Substitutions in a minibinder against a Streptomyces immunity protein

The target was immunity protein 30 of a polymorphic toxin system from an unclassified Streptomyces.

Target sequence: MKGRDEVTEAADGAEREQAGPTASALVRDLIRECFPAQREVILALEEDEREYADSVNRPAAEVGAYTLISEVFVDEVLKPLLDSVPLDEELANRCAYFLERLLELGSHSPFIKEMTSIRVTDQLLGYPENWEKLRPHAGELLQREVRERRVHYTGPFPV

Starting binder sequence: MDRYIRLALKIFLDFEEYKRNRKNYKDKDFAKEQLEEYIENYIAGNVGDDEELYEYAKKLFKEYMKEIEE

In silico complex, binder last:
Amino acid sequence: MKGRDEVTEAADGAEREQAGPTASALVRDLIRECFPAQREVILALEEDEREYADSVNRPAAEVGAYTLISEVFVDEVLKPLLDSVPLDEELANRCAYFLERLLELGSHSPFIKEMTSIRVTDQLLGYPENWEKLRPHAGELLQREVRERRVHYTGPFPV
Amino acid sequence: MDRYIRLALKIFLDFEEYKRNRKNYKDKDFAKEQLEEYIENYIAGNVGDDEELYEYAKKLFKEYMKEIEE
């Protein structure tokens, strides 16, 4: 009966194995929503996970949230944006929107909140001009995140 | 890409970035702990139950951390 295959929520593994989506799945889906051009980067990472899983004779795992945020967003989107001259204002706005949404997820996930602080906010505070470039586009949550995180950094830092 | 190579490259590049940026940290011990937390979570997400790979990544990270103590 079609119902059995359609209820093969095993093909929808994260929801089948857990009460809700994993942090990795939430981060992946948000990156794909905000940065469609990163779809192929994510697919390549997912293929690498399958190849590794095969090599150690295990079921393939999700690409980890720290891998996604670091390799798909920070390395391939955020850093190139922050290094661009002139700044791509449209992409800066999408990055700020993505981070606002990521911090909304973080309000319900201490893991996502901590990951964002360690891997993303520190990129904005690690170089004096990085926050200034993104600040005009930042929503309330991102502005608060930066304000709270900056207590760990020496000045001067953009505000 | 070979998982050993990918881990080694990523850890090396992030360590080099940290070395360039460390002067911006008010609290060096906090900054070091945050780098450690990031690297540990990245390693955990890439090694699963492969204990040899885990020990490789940890050993490599420890060698780089010695350079921070200069």
């Amino acid at each position: 009966m079609k119902g059995r295959d359609e209820v093969t929520e095993a093909a929808d593994g994260a929801e089948r194995e857990q009460a809700g989506p994993t942090a990795s799945a939430l981060v992946r889906d948000l990156i794909r929503e905000c940065f469609p051009a990163q779809r192929e980067v994510i697919l390549a990472l997912e293929e690498d996970e399958r190849e590794y899983a095969d090599s150690v004779n295990r079921p393939a795992a999700e690409v980890g949230a720290y891998t996604l945020i670091s390799e798909v967003f920070v390395d391939e989107v955020l850093k190139p944006l922050l290094d661009s001259v002139p700044l791509d204002e449209e992409l800066a706005n999408r990055c700020a929107y993505f981070l606002e949404r990521l911090l909304e997820l973080g309000s319900h996930s201490p893991f996502i909140k901590e990951m964002t602080s360690i891997r993303v906010t520190d990129q904005l505070l690690g170089y004096p001009e990085n926050w200034e470039k993104l600040r005009p586009h930042a929503g309330e949550l991102l502005q608060r995140e930066v304000r709270e995180r900056r207590v760990h950094y020496t000045g001067p830092f953009p505000v | 890409m070979d998982r050993y190579i990918r881990l080694a490259l990523k850890i090396f590049l992030d360590f080099e970035e940290y070395k360039r940026n460390r002067k911006n940290y008010k609290d060096k011990d906090f900054a070091k702990e945050q780098l450690e937390e990031y690297i540990e979570n990245y390693i955990a997400g890439n090694v699963g139950d492969d204990e040899e790979l885990y020990e490789y990544a940890k050993k490599l990270f420890k060698e780089y951390m010695k350079e921070i103590e200069e």

All structures and changes in binding were computed predictions, not measurements.

Trial 1. R3W+Y42K altered two helices of the starting binder, the initial reference. R3, in helix 1, had formed salt bridges with target D48 and E49 and rested against target Y52. Y42, in helix 2, had contacted target T67 and hydrogen-bonded to target E71. Predicted engagement with the target faded sharply, and the variant could not be placed reliably. Lost charge pairing and lost aromatic packing were both plausible causes.

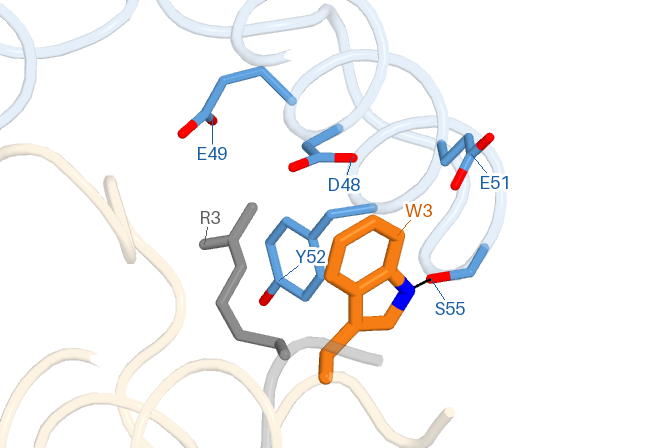
R3W beside target D48, E49 and Y52, with the old side chain gray, the new one orange and target residues blue. Here and below, any dashes link polar atoms that lie close in one sampled model; the text counts only contacts that most of the models share.

Trial 2. Y38M+L53N replaced a helix 2 tyrosine that lay against target Y66, S70 and R119, hydrogen-bonding to S70, and a helix 3 leucine that touched target Y52. The predicted effect on binding was strongly unfavorable. No dependable bound arrangement emerged. Methionine lacks the ring and hydroxyl, and asparagine is more polar than leucine, so either could have disrupted the fit.

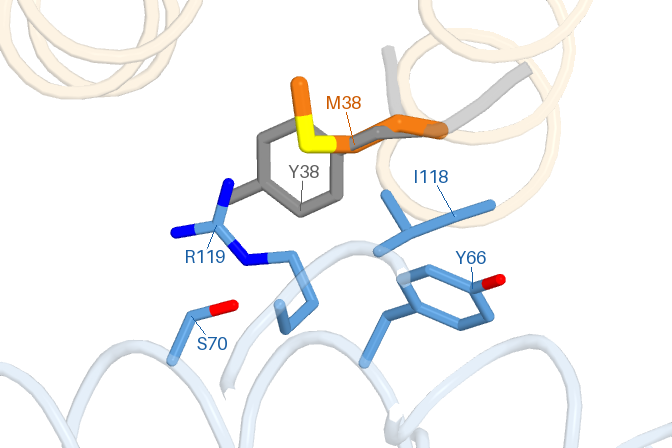
Y38M with target Y66, S70, I118 and R119.

Trial 3. K23Q+N24D changed the end of helix 1. Binder K23 had no stable target contact, whereas N24 hydrogen-bonded to target G126 and T154 and touched target F157. The variant was predicted to be a much weaker binder than the reference. Its position on the target was uncertain. Aspartate cannot replace asparagine as a side-chain donor to the G126 backbone, a possible cause, although K23Q was not tested separately.

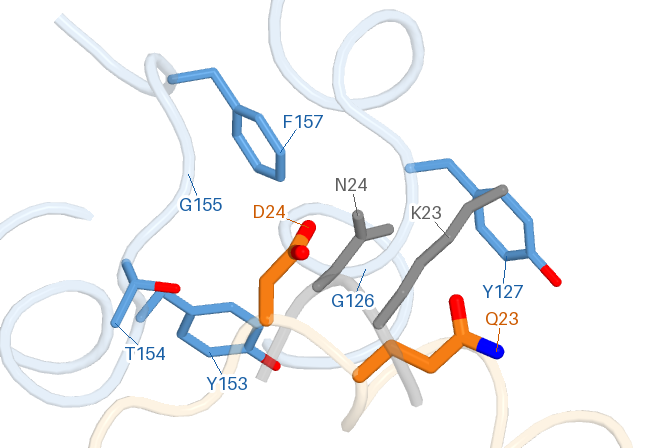
K23Q+N24D with target G126, T154 and F157.

Trial 4. R3Q+D27Q replaced the arginine that contacted target D48, E49 and Y52, along with a loop aspartate that only grazed target H152. Modelled engagement fell steeply, leaving no well-defined complex. Both variants lacking binder R3 had fared badly, suggesting that this acidic patch favored a positive charge, though each carried a second substitution.

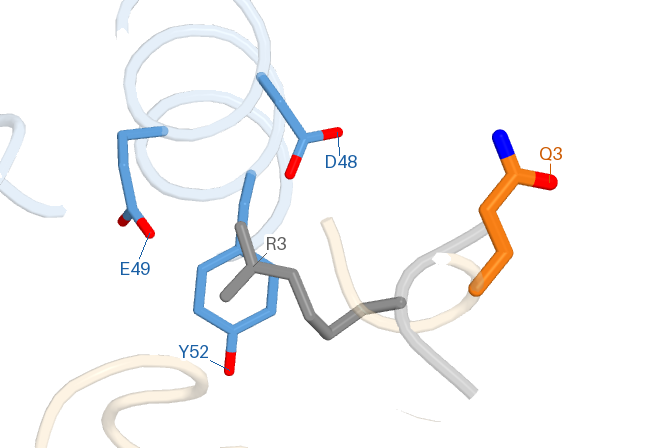
R3Q, overlaid on the earlier design's pose, with target D48, E49 and Y52.

Trial 5. D49G removed a side chain, in the loop after helix 2, that had lain against target R58 and formed a salt bridge with it. The computed effect on binding was favorable, and the variant became the reference. G49 hydrogen-bonded to R58 through its backbone, and binder D50 gained packing against target Y52. Glycine's flexibility may have let the loop settle in a way that outweighed the lost salt bridge.

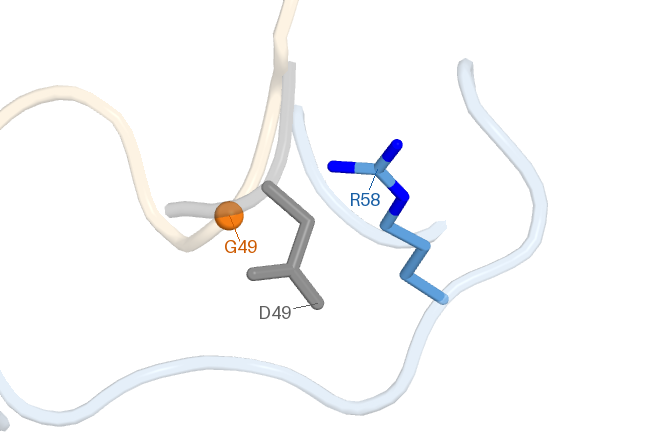
D49G with target R58.

Trial 6. R6L replaced a helix 1 arginine that formed a salt bridge with target D48. The variant was modelled as a far weaker binder than the reference. L6 made no lasting target contact, and binder R3 also lost its bridge to D48. Leucine probably offered neither the reach nor the charge suited to this acidic surface.

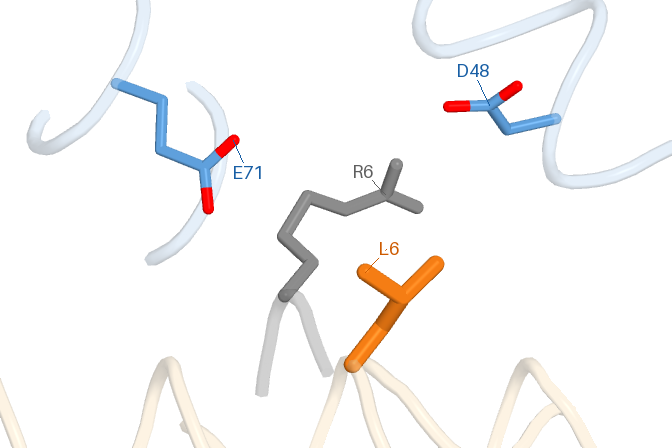
R6L with target D48 and E71.

Trial 7. N24R+E37V changed the asparagine bonded to target G126 and T154, and a helix 2 glutamate that touched target I118 and the like-charged E114. Predicted engagement intensified, and both substitutions were carried forward. R24 kept the backbone bonds to T154 and rested against G126, while V37 retained the I118 contact. Binder D14 lost its salt bridge to target R119. Relief of repulsion near E114 may have helped, but neither substitution could be credited alone.

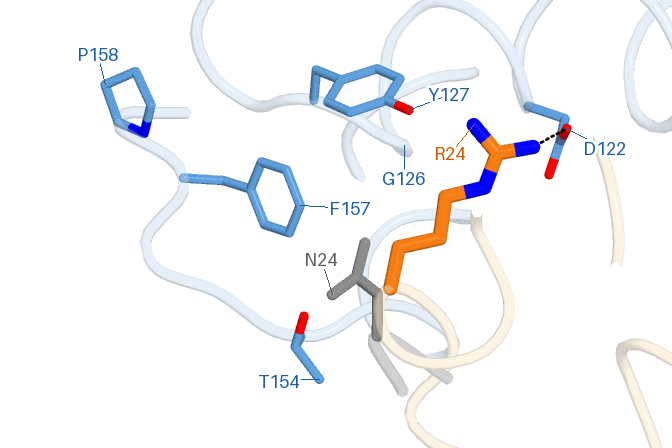
N24R with target G126, Y127, T154 and F157.

Trial 8. E17L replaced the helix 1 glutamate paired with target K79. The prediction for binding was unfavorable. L17 only brushed target Q123, and hydrogen bonds from binder N21 to target Y127 and binder Y38 to target S70 disappeared. Packing gained elsewhere apparently did not make up for these bonds and the salt bridge.

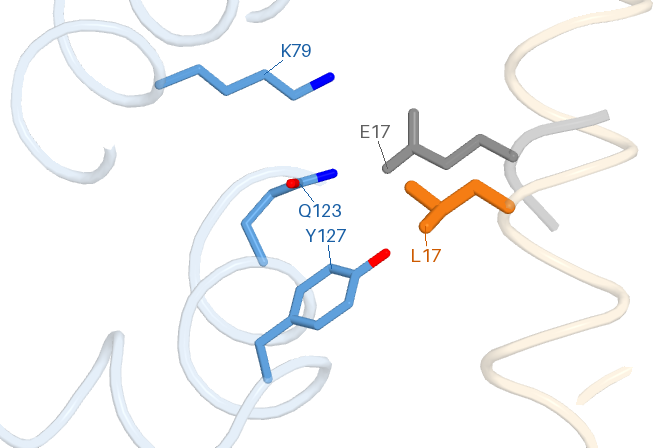
E17L with target K79, Q123 and Y127.

Trial 9. R20E+D50N altered a helix 1 arginine without a persistent target contact and a loop aspartate hydrogen-bonded to target Y52. The variant was predicted to be the stronger binder and became the reference. E20 likewise found no steady partner, N50 kept the Y52 bond, and binder N21 switched its hydrogen bond from target Y127 to D122. These contacts did not clearly explain the gain.

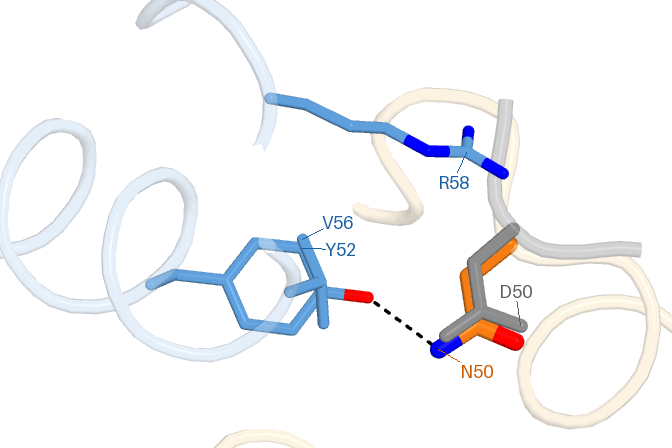
D50N with target Y52, V56 and R58.

Trial 10. Q34F replaced a helix 2 glutamine that sat against target I118 and hydrogen-bonded to target R149. Computed engagement dropped sharply. F34 contacted target E114, I118 and R149 but could not form that hydrogen bond. Bonds from binder N21 to target D122 and binder G48 to target R58 were also lost. This partly charged site appeared to suit a polar amide better than a bulky ring.

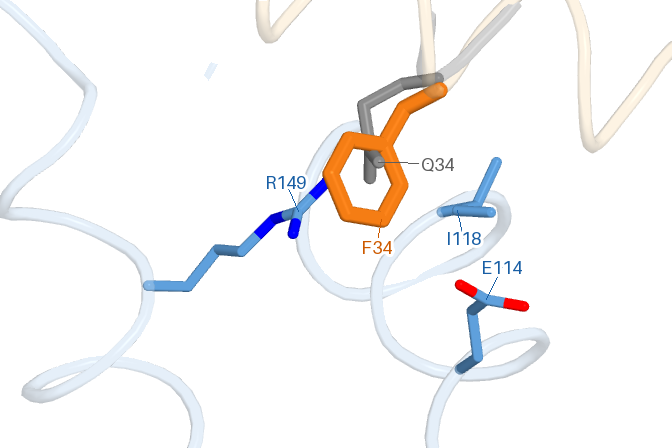
Q34F with target E114, I118 and R149.

Trial 11. Q34F+V37I changed two helix 2 residues that touched target I118, with Q34 also bonded to target R149. The expected effect on binding was strongly unfavorable. Both new side chains reached I118, but the R149 hydrogen bond was again absent. Q34F alone had produced a large predicted loss, so it probably dominated here, and V37I did not rescue it.

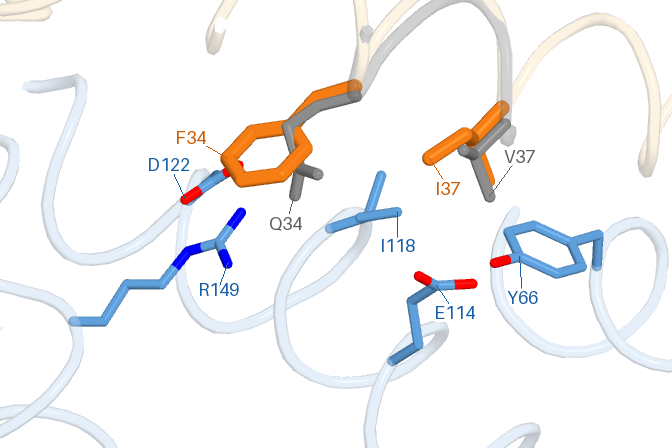
Q34F+V37I with target E114, I118 and R149.

Trial 12. F30E+V37I replaced a helix 2 phenylalanine lying against target H152 and the valine beside target I118. The variant was predicted to bind more weakly than the reference. E30 scarcely reached H152, while I37 touched target E114 as well as I118. Reduced aromatic packing or the added bulk of isoleucine could have contributed, and their effects were not separated.

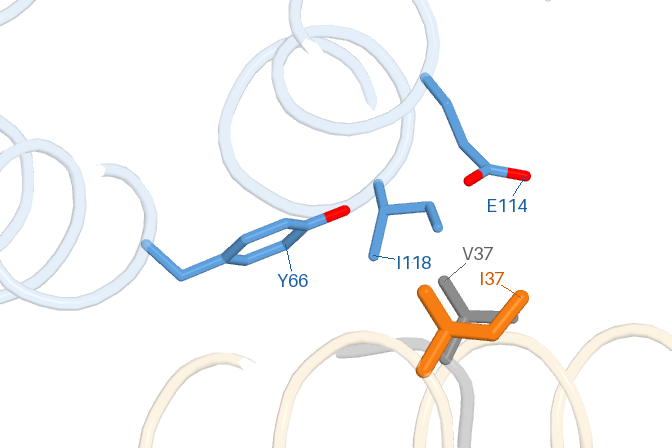
V37I with target Y66, E114 and I118.

Trial 13. N21L replaced the helix 1 asparagine hydrogen-bonded to target D122. Engagement was predicted to fade. L21 rested against D122 without bonding, and binder Y25 lost its hydrogen bond to target Y153. The carboxylate of D122 probably preferred a hydrogen-bond donor to a nonpolar neighbor.

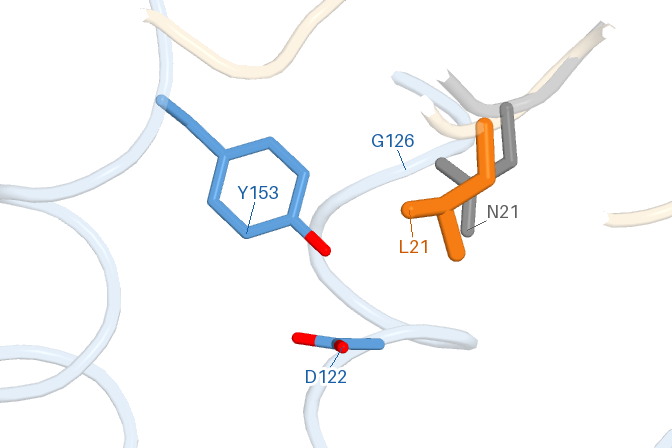
N21L with target D122, G126 and Y153.

Trial 14. E17Y+G48Q changed the glutamate that engaged target K79 and Q123, and a loop glycine whose backbone bonded to target R58. The modelled effect on binding was strongly unfavorable. Y17 bonded to the backbone of target D122 and lay against target Q123 and Y127, but the K79 salt bridge was gone. Q48 only skimmed target Y52 and R58, and binder V47 lost its backbone bond to Y52. Both the missing charge, as with E17L, and a disturbed loop may have mattered.

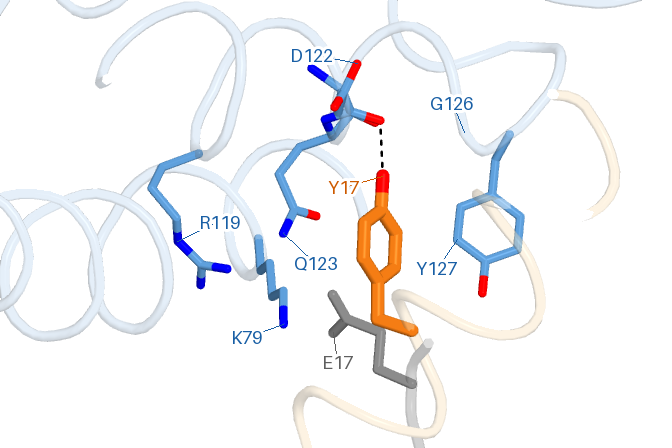
E17Y with target K79, D122, Q123 and Y127.

Trial 15. F12L+F30E replaced a helix 1 phenylalanine with no regular target contact and the one beside target H152. The variant was computed to be the weaker binder. L12 gained no stable contact, E30 hardly met H152, and binder R6 lost a salt bridge to target E71. The cost could have come from poorer H152 packing or from an effect of F12L on the binder's own fold.

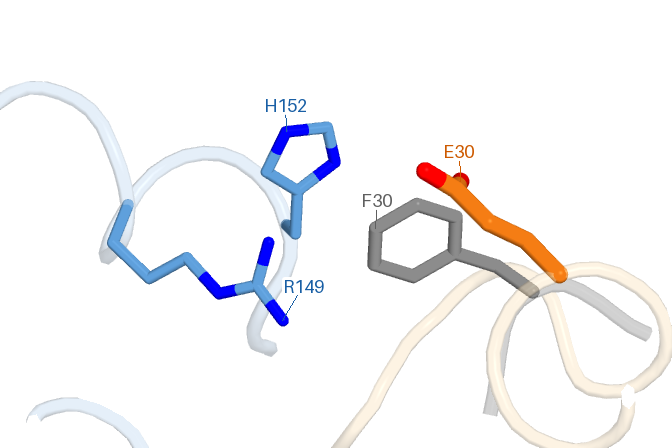
F30E with target R149 and H152.

Trial 16. F30E+K58M changed the ring against target H152 and a helix 3 lysine that had no consistent target contact. Predicted engagement remained about steady, and the reference was retained. E30 again made little contact, and M58 had no stable target partner. Binder R22 gained a salt bridge to target D122, while binder R3 and R6 lost bridges to target D48 and E71, respectively. Any cost of F30E therefore seemed modest or open to compensation.

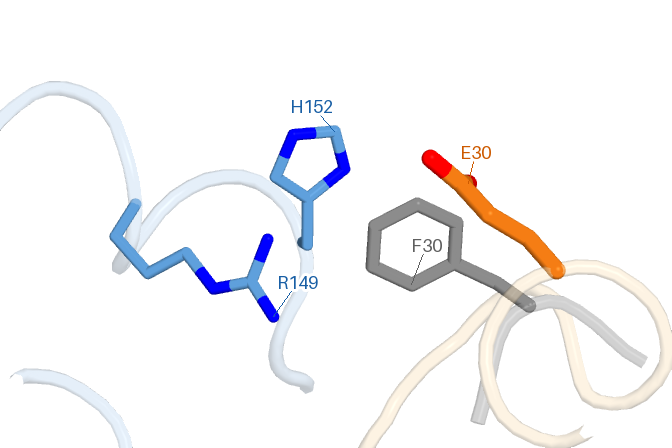
F30E with target R149 and H152.

The best design came from trial 9 and carried R20E+N24R+E37V+D49G+D50N. It was predicted to bind far better than the starting design, with a confidently modelled interface.

Final binder sequence: MDRYIRLALKIFLDFEEYKENRKRYKDKDFAKEQLEVYIENYIAGNVGGNEELYEYAKKLFKEYMKEIEE

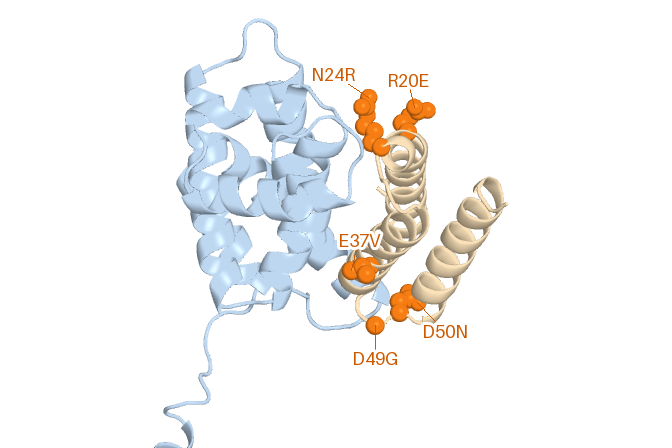
The final complex, with the target pale blue, the binder pale orange and side chains that differ from the start shown as orange spheres.

The predictions favored matched charges along binder helix 1: arginines at positions 3 and 6 facing the acidic surface of target D48, E49 and E71, and glutamate at 17 facing target K79. They also favored hydrogen-bonding amides at binder positions 21 and 34, opposite target D122 and R149. Nonpolar replacements at 6, 17, 21 and 34 each weakened predicted binding on their own, most severely at 6 and 34, making them the clearest changes to avoid. In the loop facing target Y52 and R58, the predictions favored backbone hydrogen bonds and glycine at binder position 49.

Support for the other binder positions came only from paired substitutions. These favored keeping the tyrosines at 38 and 42, which combined packing with hydrogen bonds to target S70 and E71, and the glycine at 48. They also favored a small nonpolar residue at 37 beside target E114 and I118, and arginine rather than aspartate at 24. Phenylalanine at 30 covered target H152 better than glutamate did, but did not appear indispensable.